# Editing a nanobody against a VOC domain protein

The target is a VOC domain-containing protein from Chloroflexota, possibly one domain of it: MPVLGISYVAVWSKNLAANRHVFANVLELPISYEDENIVVFETDGAQLVLQRATGADEHLDGTIQFGFHVTELEEVTRALIEAGQTIELDREELGMKQRVTVLRLSSGQSVEFIGE

The starting binder was a 116-residue nanobody: QVQLVESGGGLVQPGGRLRLSCAASGFEFPILLAQWYRQSPGTERELVAAILYSFNYPDYGDSVKGRFTISRDNAKTTVYLEMNSLKPEDTATYYCSAHDRSGKYWGRGTQVTVSS

A model of the two together, with the target as the first chain:
């Protein structure tokens, strides 16, 4: 079976600046990427992501989203399909080396799987 | 009816820059992934850049990494490709694609020509 590791956890908030202050200034987590809508922090093992919940994403305010890195995306995707799960993205290209499969849980939550 | 309309292509000298836009309309569900592809005559279509909406994270094909930037506006109506340090080998028709849970949709393309 492919190895599953949590790759990121995203916290959606209308108030990105306040949340940025907590993690960047109070907790002193290092920032590896930042723009107007997103801050990415490095932690041991996974990235913490802060997302601005505005416009079409306003409904995501206060929610958490997450994804996995996998070693064998083909096996993971086939197992999910064989288990009768709902697939929103089926091994779509991200870059030259990576693809993404997106699972929709029965609760409506999307879970991402990223790998080769 | 889903529509993706690219604009911003044209003729530019080597070392120049262009900004492509992809106007998205008519999506019934939230966009999950947007991509730029390109195709030169006699070649297969190749991925240029992708942006995964879930955590607003871009990725790129190897040949454009560091020169091109994909982004989107917060209203989710437009996807951009900023193209810097253009080379003759970047000459192609550039296509926008976007995927929601119901399927993948394509624009009609915009021509970019990099020539002296």
């Amino acid at each position: 079976m492919p190895v599953l590791g949590i790759s990121y956890v995203a916290v959606w908030s209308k108030n990105l600046a306040a949340n940025r202050h907590v993690f960047a200034n109070v907790l002193e987590l290092p920032i590896s990427y930042e723009d107007e809508n997103i801050v990415v922090f490095e932690t041991d093992g996974a990235q913490l992501v802060l997302q601005r919940a505005t416009g079409a994403d306003e409904h995501l305010d206060g929610t958490i989203q997450f994804g996995f890195h996998v070693t064998e995306l083909e096996e993971v995707t086939r197992a999910l399909i064989e288990a009768g799960q709902t697939i929103e993205l089926d091994r779509e290209e991200l870059g030259m080396k990576q693809r993404v499969t997106v699972l929709r849980l029965s609760s409506g939550q999307s879970v991402e799987f990223i790998g080769e | 009816q889903v529509q993706l309309v690219e604009s911003g292509g044209g003729l530019v000298q080597p070392g120049g820059r262009l900004r492509l836009s992809c106007a998205a309309s008519g999506f019934e569900f939230p966009i999950l992934l947007a991509q730029w592809y390109r195709q030169s005559p006699g070649t297969e279509r190749e991925l240029v850049a992708a942006i995964l909406y879930s955590f607003n994270y871009p990725d790129y094909g190897d040949s454009v990494k560091g020169r091109f930037t994909i982004s989107r506006d917060n209203a989710k109506t437009t996807v951009y490709l900023e193209m810097n340090s253009l080379k003759p080998e970047d000459t192609a028709t550039y296509y926008c694609s976007a995927h929601d849970r119901s399927g993948k949709y394509w624009g009609r393309g915009t021509q970019v020509t990099v020539s002296s």

The site spans strands and neighboring loops of the target. It offers nonpolar side chains such as Leu89, Leu94, Val100 and Ile114, the aromatic rings of Tyr8 and Trp12, and acids including Asp57, Glu88, Glu92, Glu93 and Glu112. The starting nanobody met it with all three CDR loops and part of its framework.

All structures and binding effects here were computed, and experiments would be needed to confirm them. Numbering runs sequentially along each chain, with no antibody scheme. Each variant was made from the best design so far, the incumbent, and compared with it.

1. L33I/L52T/D59E/R101Y was predicted to impair binding severely. In the starting design, the binder's Leu33 lay against the target's Leu89 and Glu92, and its Leu52 against the target's Val100 and Glu112. The variant yielded no reliable docked structure, so the loss could not be traced to any one edit.

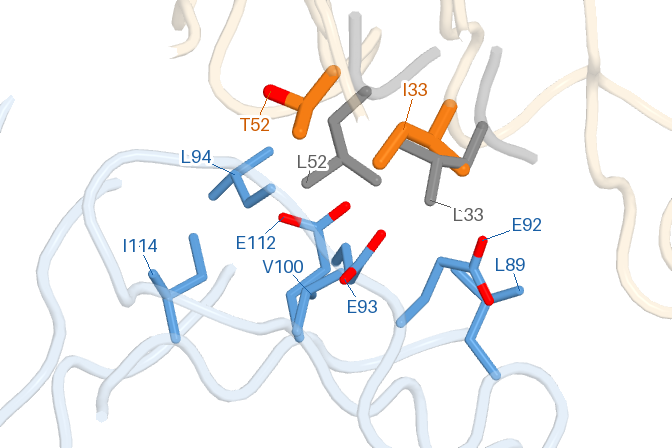
L33I and L52T near the target's Leu89, Glu92, Val100 and Glu112, with old side chains in gray, new ones in orange and target residues in blue. Here and below, any dashes link polar atoms that lie close in one sampled model; the text goes by what most predictions agree on, which may be fewer bonds.

2. With L52N/F55W/N56D/D59N, all in CDR2, computed binding went down sharply. The binder's Phe55 had rested on the target's Tyr8, Val49 and Ile114. Enlarging that ring, making position 52 polar or moving a negative charge could each have hurt, but the placement was too uncertain to tell.

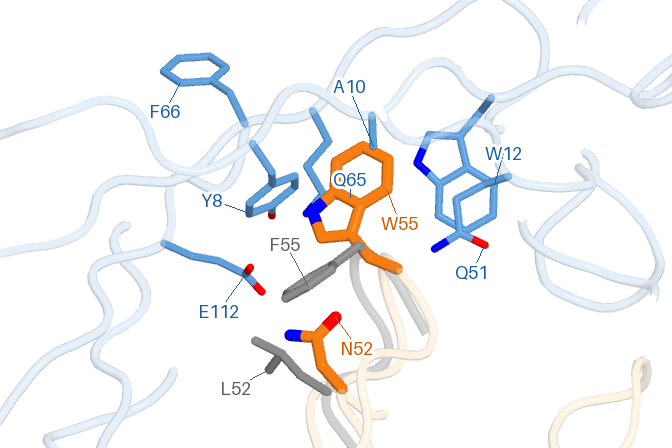
F55W and L52N overlaid on the incumbent's pose, near the target's Tyr8, Trp12, Gln51 and Glu112.

3. L33Y/N56F was predicted to destabilize the complex greatly. The new Tyr33 left the target's Leu89 and Glu92 for Leu94, Val100 and Glu112, hydrogen bonding to the last, while the new Phe56 reached the target's Tyr33 and Val40. The nanobody shifted, and its Leu32 came away from the target's Glu88 and Leu89. The larger rings seem to have found partners at the expense of the original fit.

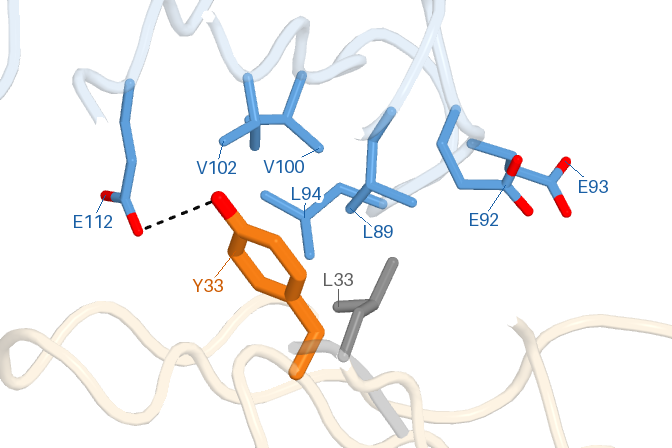
L33Y with the target's Leu89, Glu92, Leu94, Val100 and Glu112.

4. L52G was predicted to be damaging. Glycine has no side chain to cover the target's Val100 and Glu112, and the position lost steady contact. The binder settled differently, giving up the salt bridge from its Lys76 to the target's Asp57. This lone edit suggests that Leu52 helped seat the nanobody.

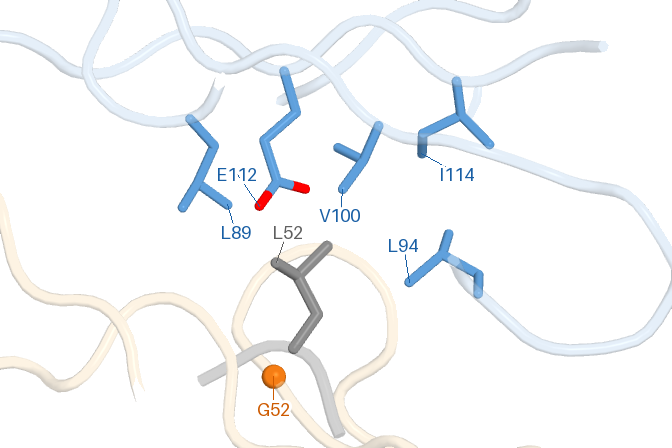
L52G beside the target's Leu94, Val100, Glu112 and Ile114.

5. Computed binding went down with S54D. The binder's Ser54 had hydrogen bonded to the target's Glu112, whereas aspartate bonded to the target's Gln65 and, through a backbone interaction, Gln51. Placing an acid near Glu112 probably cost more than those bonds returned.

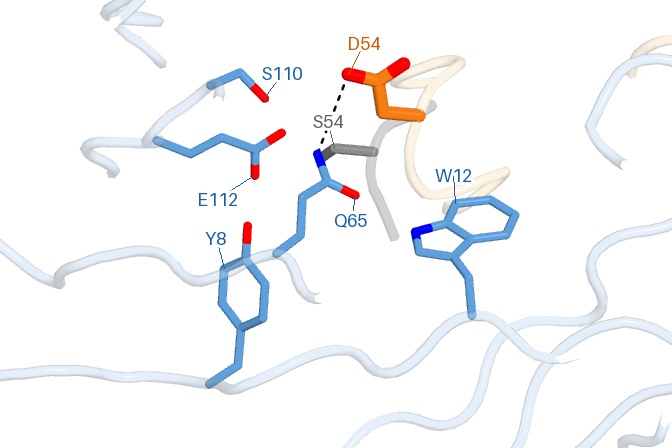
S54D among the target's Tyr8, Trp12, Gln65 and Glu112.

6. Q35G/D100S was predicted to impair binding. The binder's Gln35 had made a hydrogen bond to the backbone of the target's Glu93, which glycine could not replace. Position 100 only grazed the target's Glu88 before and after, making the lost bond the likelier cause, though neither edit was tried alone.

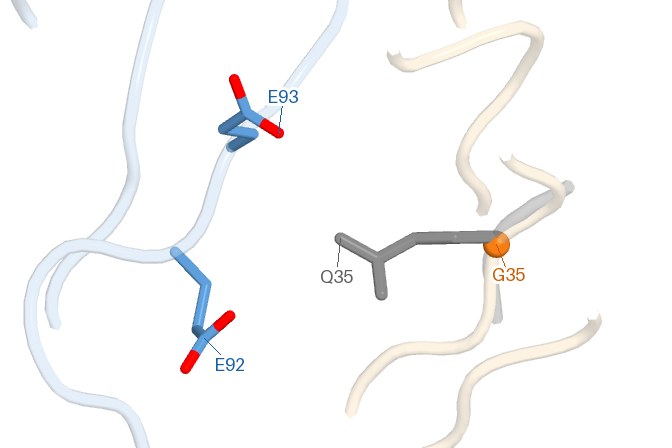
Q35G next to the target's Glu92 and Glu93.

7. For L32G/R101D, the prediction was a strongly destabilized complex. Removing the binder's Leu32 side chain ended its packing against the target's Glu88 and Leu89. At position 101, aspartate turned a like-charge encounter with the target's Arg104 into a salt bridge, but created another with the target's Glu88. The charge reversal may simply have swapped one repulsion for another while nonpolar contact was lost.

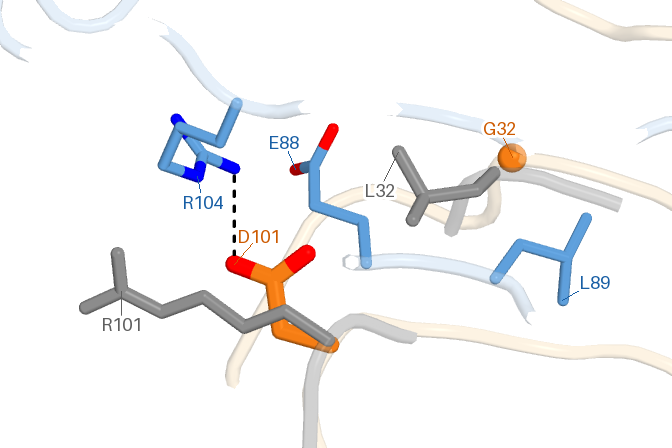
R101D and L32G with the target's Glu88, Leu89 and Arg104.

8. L32I/L33G was predicted to be highly damaging. Both of these CDR1 leucines had touched the target's Leu89, and the variant could not be docked with confidence. Deleting a side chain is more drastic than changing its branching, so suspicion fell mainly on L33G.

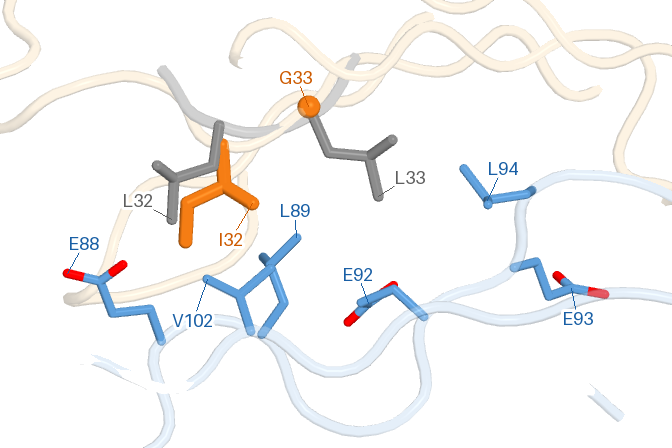
L32I and L33G superimposed on the incumbent's pose, near the target's Glu88, Leu89 and Glu92.

9. L32F/F55Y/D59P/R101K left computed binding about level. The binder's Phe32 kept the contacts leucine had made, and its Tyr55 stayed on the target's Tyr8 and Val49, losing Ile114 but hydrogen bonding to Gln47. Proline at 59 let go of the target's Leu94 and Gly95, while lysine at 101 remained near the target's Arg104. Gains and losses may have cancelled, and the starting design remained the incumbent.

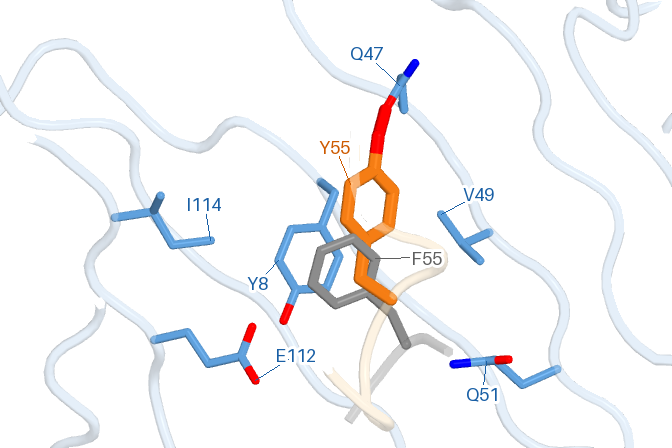
F55Y with the target's Tyr8, Gln47, Val49 and Ile114.

10. N56S was predicted to be tolerated, with no real gain, and was not kept. Asparagine and serine both only brushed the target's Ile38 and Gln51, so exchanging these small polar residues probably had little to disturb.

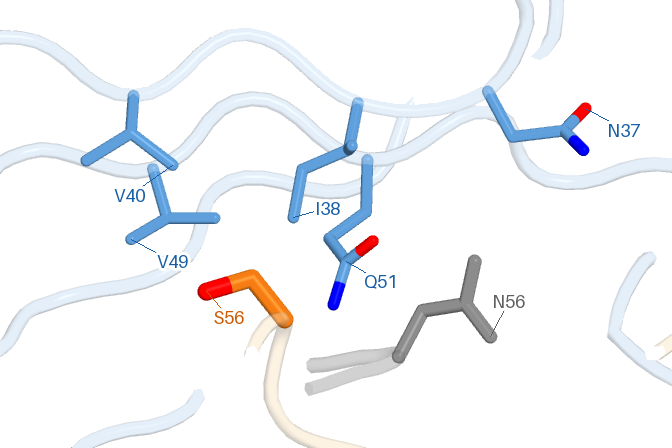
N56S near the target's Ile38 and Gln51.

11. P30D/F55N was predicted to improve binding and became the incumbent. The binder's Pro30 had lacked a steady partner, but aspartate lay against the target's His59 and hydrogen bonded to it. Asparagine at 55 kept contact with the target's Tyr8 while releasing Val49 and Ile114. A large ring was apparently dispensable there, although the benefit could not be divided between the edits.

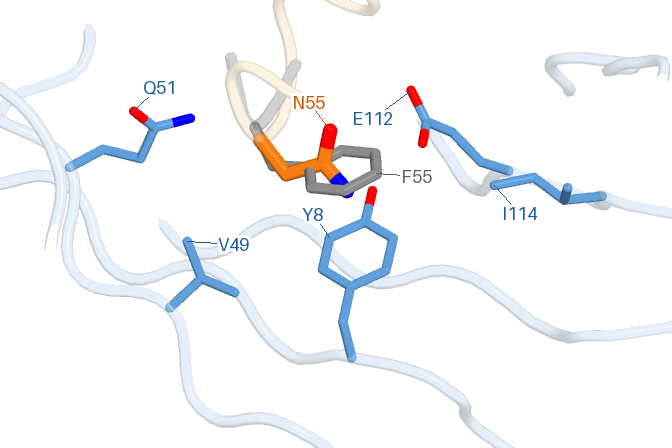
F55N with the target's Tyr8, Val49 and Ile114.

12. D30P/N55F/P58M/H99F made little difference to computed binding and was set aside. Undoing the previous pair removed the bond to the target's His59 and restored contact with its Ile114. The binder's Met58 found no steady partner, and its Phe99 packed against the target's Leu89 and Glu92 without the hydrogen bond to Glu92 that histidine made in the incumbent. The contacts did not explain why the earlier gain survived the reversal.

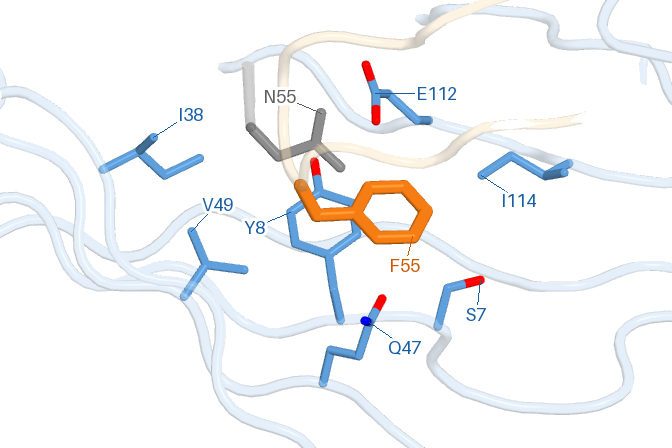
N55F with the target's Tyr8, Val49 and Ile114.

13. A50F/N55D was predicted to impair binding heavily. The binder's small Ala50 had sat against the target's Leu94, where phenylalanine may not have fitted. Aspartate at 55 also brought a negative charge toward the target's Glu112. With no dependable model of the complex, both explanations remained conjecture.

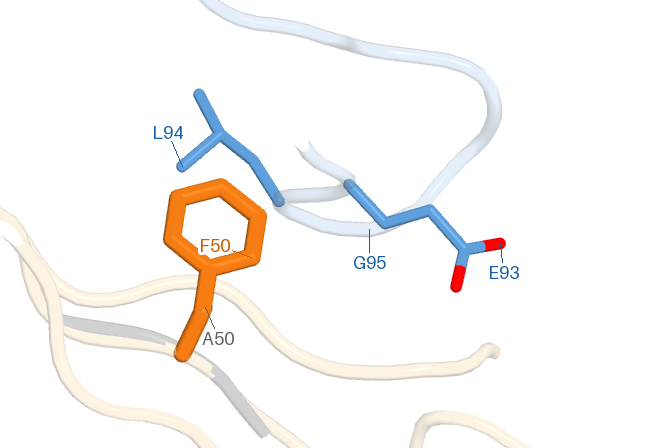
A50F placed on the incumbent's pose, beside the target's Glu93, Leu94 and Gly95.

14. H99N was predicted to stabilize the complex and was carried forward. Asparagine at this CDR3 position kept the contact with the target's Leu89 and the hydrogen bond to its Glu92, but no longer pressed against that glutamate. A compact amide may make the bond with less crowding than a ring. Because the edit came alone, the gain belonged to it.

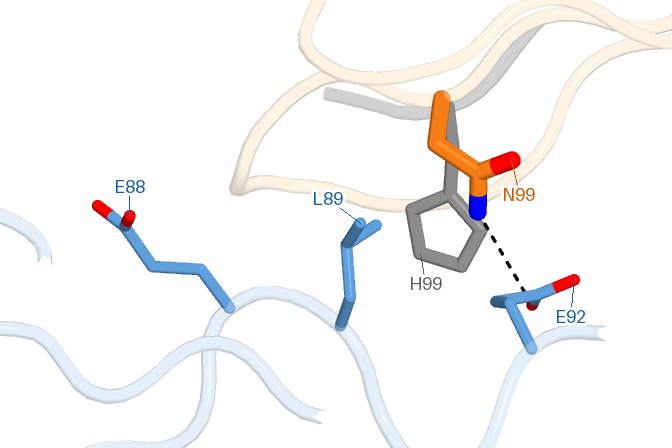
H99N with the target's Glu88, Leu89 and Glu92.

15. Computed binding went up with Y53H/S54V/P58M/S102K, which became the incumbent. The binder's His53 packed against the target's Trp12 and Asp57 and hydrogen bonded to the latter. Its Val54 gave up serine's hydrogen bonds to the target's Tyr8 and Glu112 and instead packed on Tyr8 and Gln65. Both positions retained backbone hydrogen bonds with the target's Gln51. The binder's Met58 now reached the target's Tyr33, while its Lys102 had no steady contact. In the framework, Arg72 lost its salt bridge to the target's Asp57, and Asn74 bonded to the target's Glu36 and Asn37. A closer CDR2 fit is a plausible explanation, but no edit was isolated.

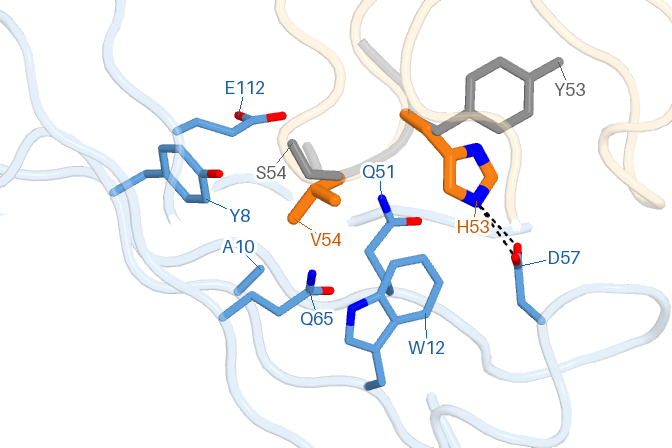
S54V and Y53H with the target's Tyr8, Trp12, Gln51, Asp57 and Gln65.

16. L32I was predicted to be neutral and was not adopted. Isoleucine covered the target's Leu89 much as leucine had. Although the background had changed, this strengthened the inference that L33G drove the loss in variant 8.

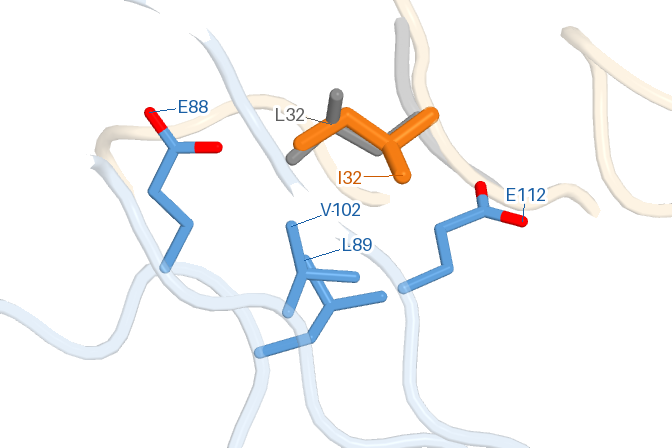
L32I near the target's Glu88 and Leu89.

17. L52Q/Y57R was predicted to destabilize the complex. In the incumbent, the binder's Leu52 touched the target's Leu94, Val100 and Ile114. Glutamine kept only Leu94 and added a hydrogen bond to the target's Glu112. Arginine at 57 touched the target's Ile114, where tyrosine had covered Leu94. Polar groups were probably poor substitutes over this nonpolar patch.

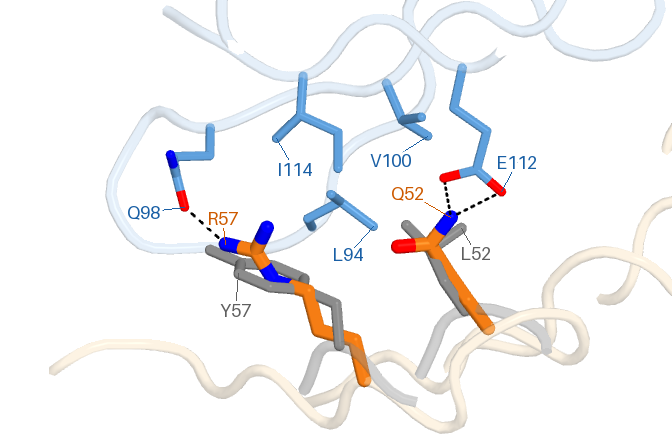
L52Q and Y57R with the target's Leu94, Val100, Glu112 and Ile114.

18. Computed binding held roughly steady with D30Q, and the incumbent stayed. Glutamine lost the hydrogen bond to the target's His59 and only skimmed its Trp12, Asp57, Leu60 and Gln65. That bond therefore seemed to matter little in this background, a caution against crediting it for the gain in variant 11.

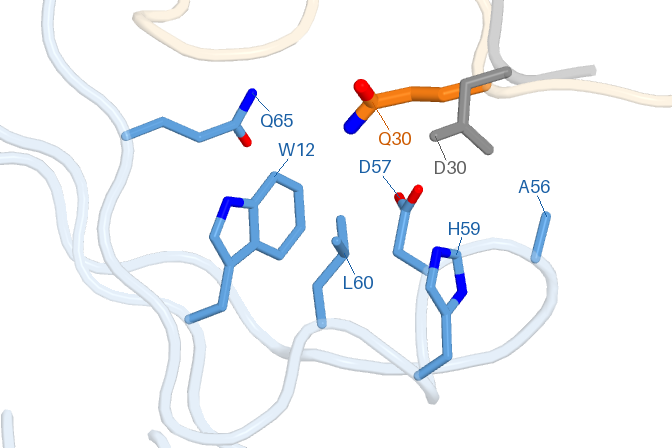
D30Q near the target's Trp12, Asp57, His59 and Leu60.

19. Y57N was predicted to impair binding. The binder's Tyr57 had lain against the target's Leu94, whereas asparagine only just reached the target's Ile114. Elsewhere, the binder's Asp30 came close to the like-charged Asp57 of the target, and its Asn55 gained a bond to the target's Glu112. Together with variant 17, this suggested that the ring's cover of Leu94 was worth keeping.

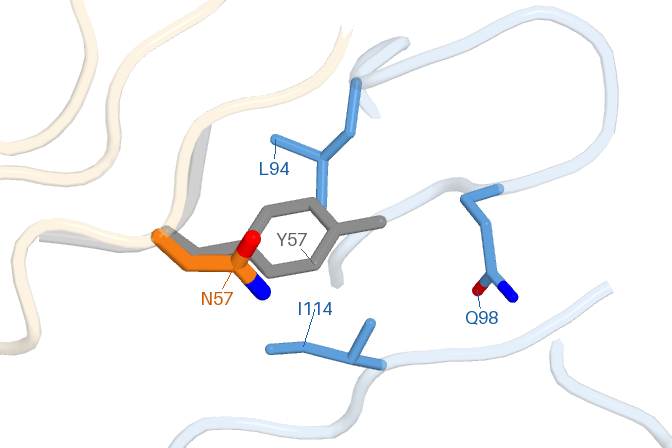
Y57N beside the target's Leu94, Gln98 and Ile114.

The best design overall was variant 15, carrying P30D/Y53H/S54V/F55N/P58M/H99N/S102K relative to the start. Its interface was modelled with confidence, and it was predicted to bind far better than the starting nanobody.

Its sequence was: QVQLVESGGGLVQPGGRLRLSCAASGFEFDILLAQWYRQSPGTERELVAAILHVNNYMDYGDSVKGRFTISRDNAKTTVYLEMNSLKPEDTATYYCSANDRKGKYWGRGTQVTVSS

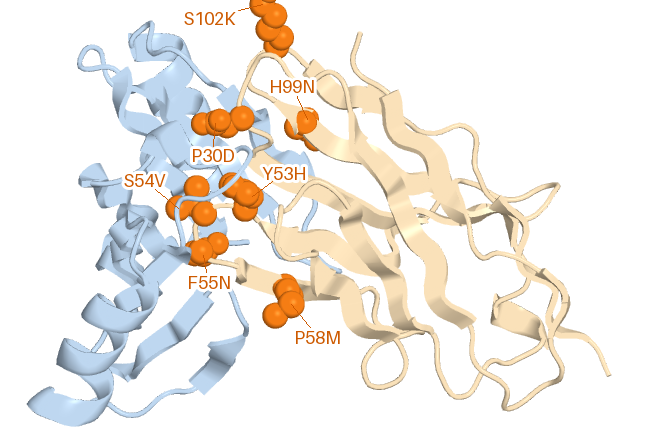
The whole final complex, with the target in pale blue, the binder in pale orange and side chains that differ from the start as orange spheres.

For this target, the predictions favored covering the nonpolar patch of Leu94, Val100 and Ile114, using Leu52 and Tyr57 on the binder, with a small Ala50 alongside. The target's Leu89 was served by the binder's Leu33 and a hydrophobic residue at 32, where leucine and isoleucine were interchangeable and phenylalanine was tolerated among other edits.

Around that core, the predictions favored hydrogen bonding to the target's acids: the binder's Asn99 to Glu92, Gln35 to the backbone of Glu93, and His53 to Asp57. His53 and a nonpolar Val54, beside the target's Trp12 and Tyr8 respectively, were supported only as part of a set. Binder positions 30 and 55 accepted more variety, as did 56 among small polar residues.

The clearest things to avoid were glycine at binder position 52, an acid at 54 and a small polar residue at 57. Combined edits also argued against a polar residue at 52, glycine at 32, 33 or 35, and large rings at 33 or 50. New hydrogen bonds and salt bridges did not rescue predicted binding in variants that stripped cover from the target's nonpolar patches.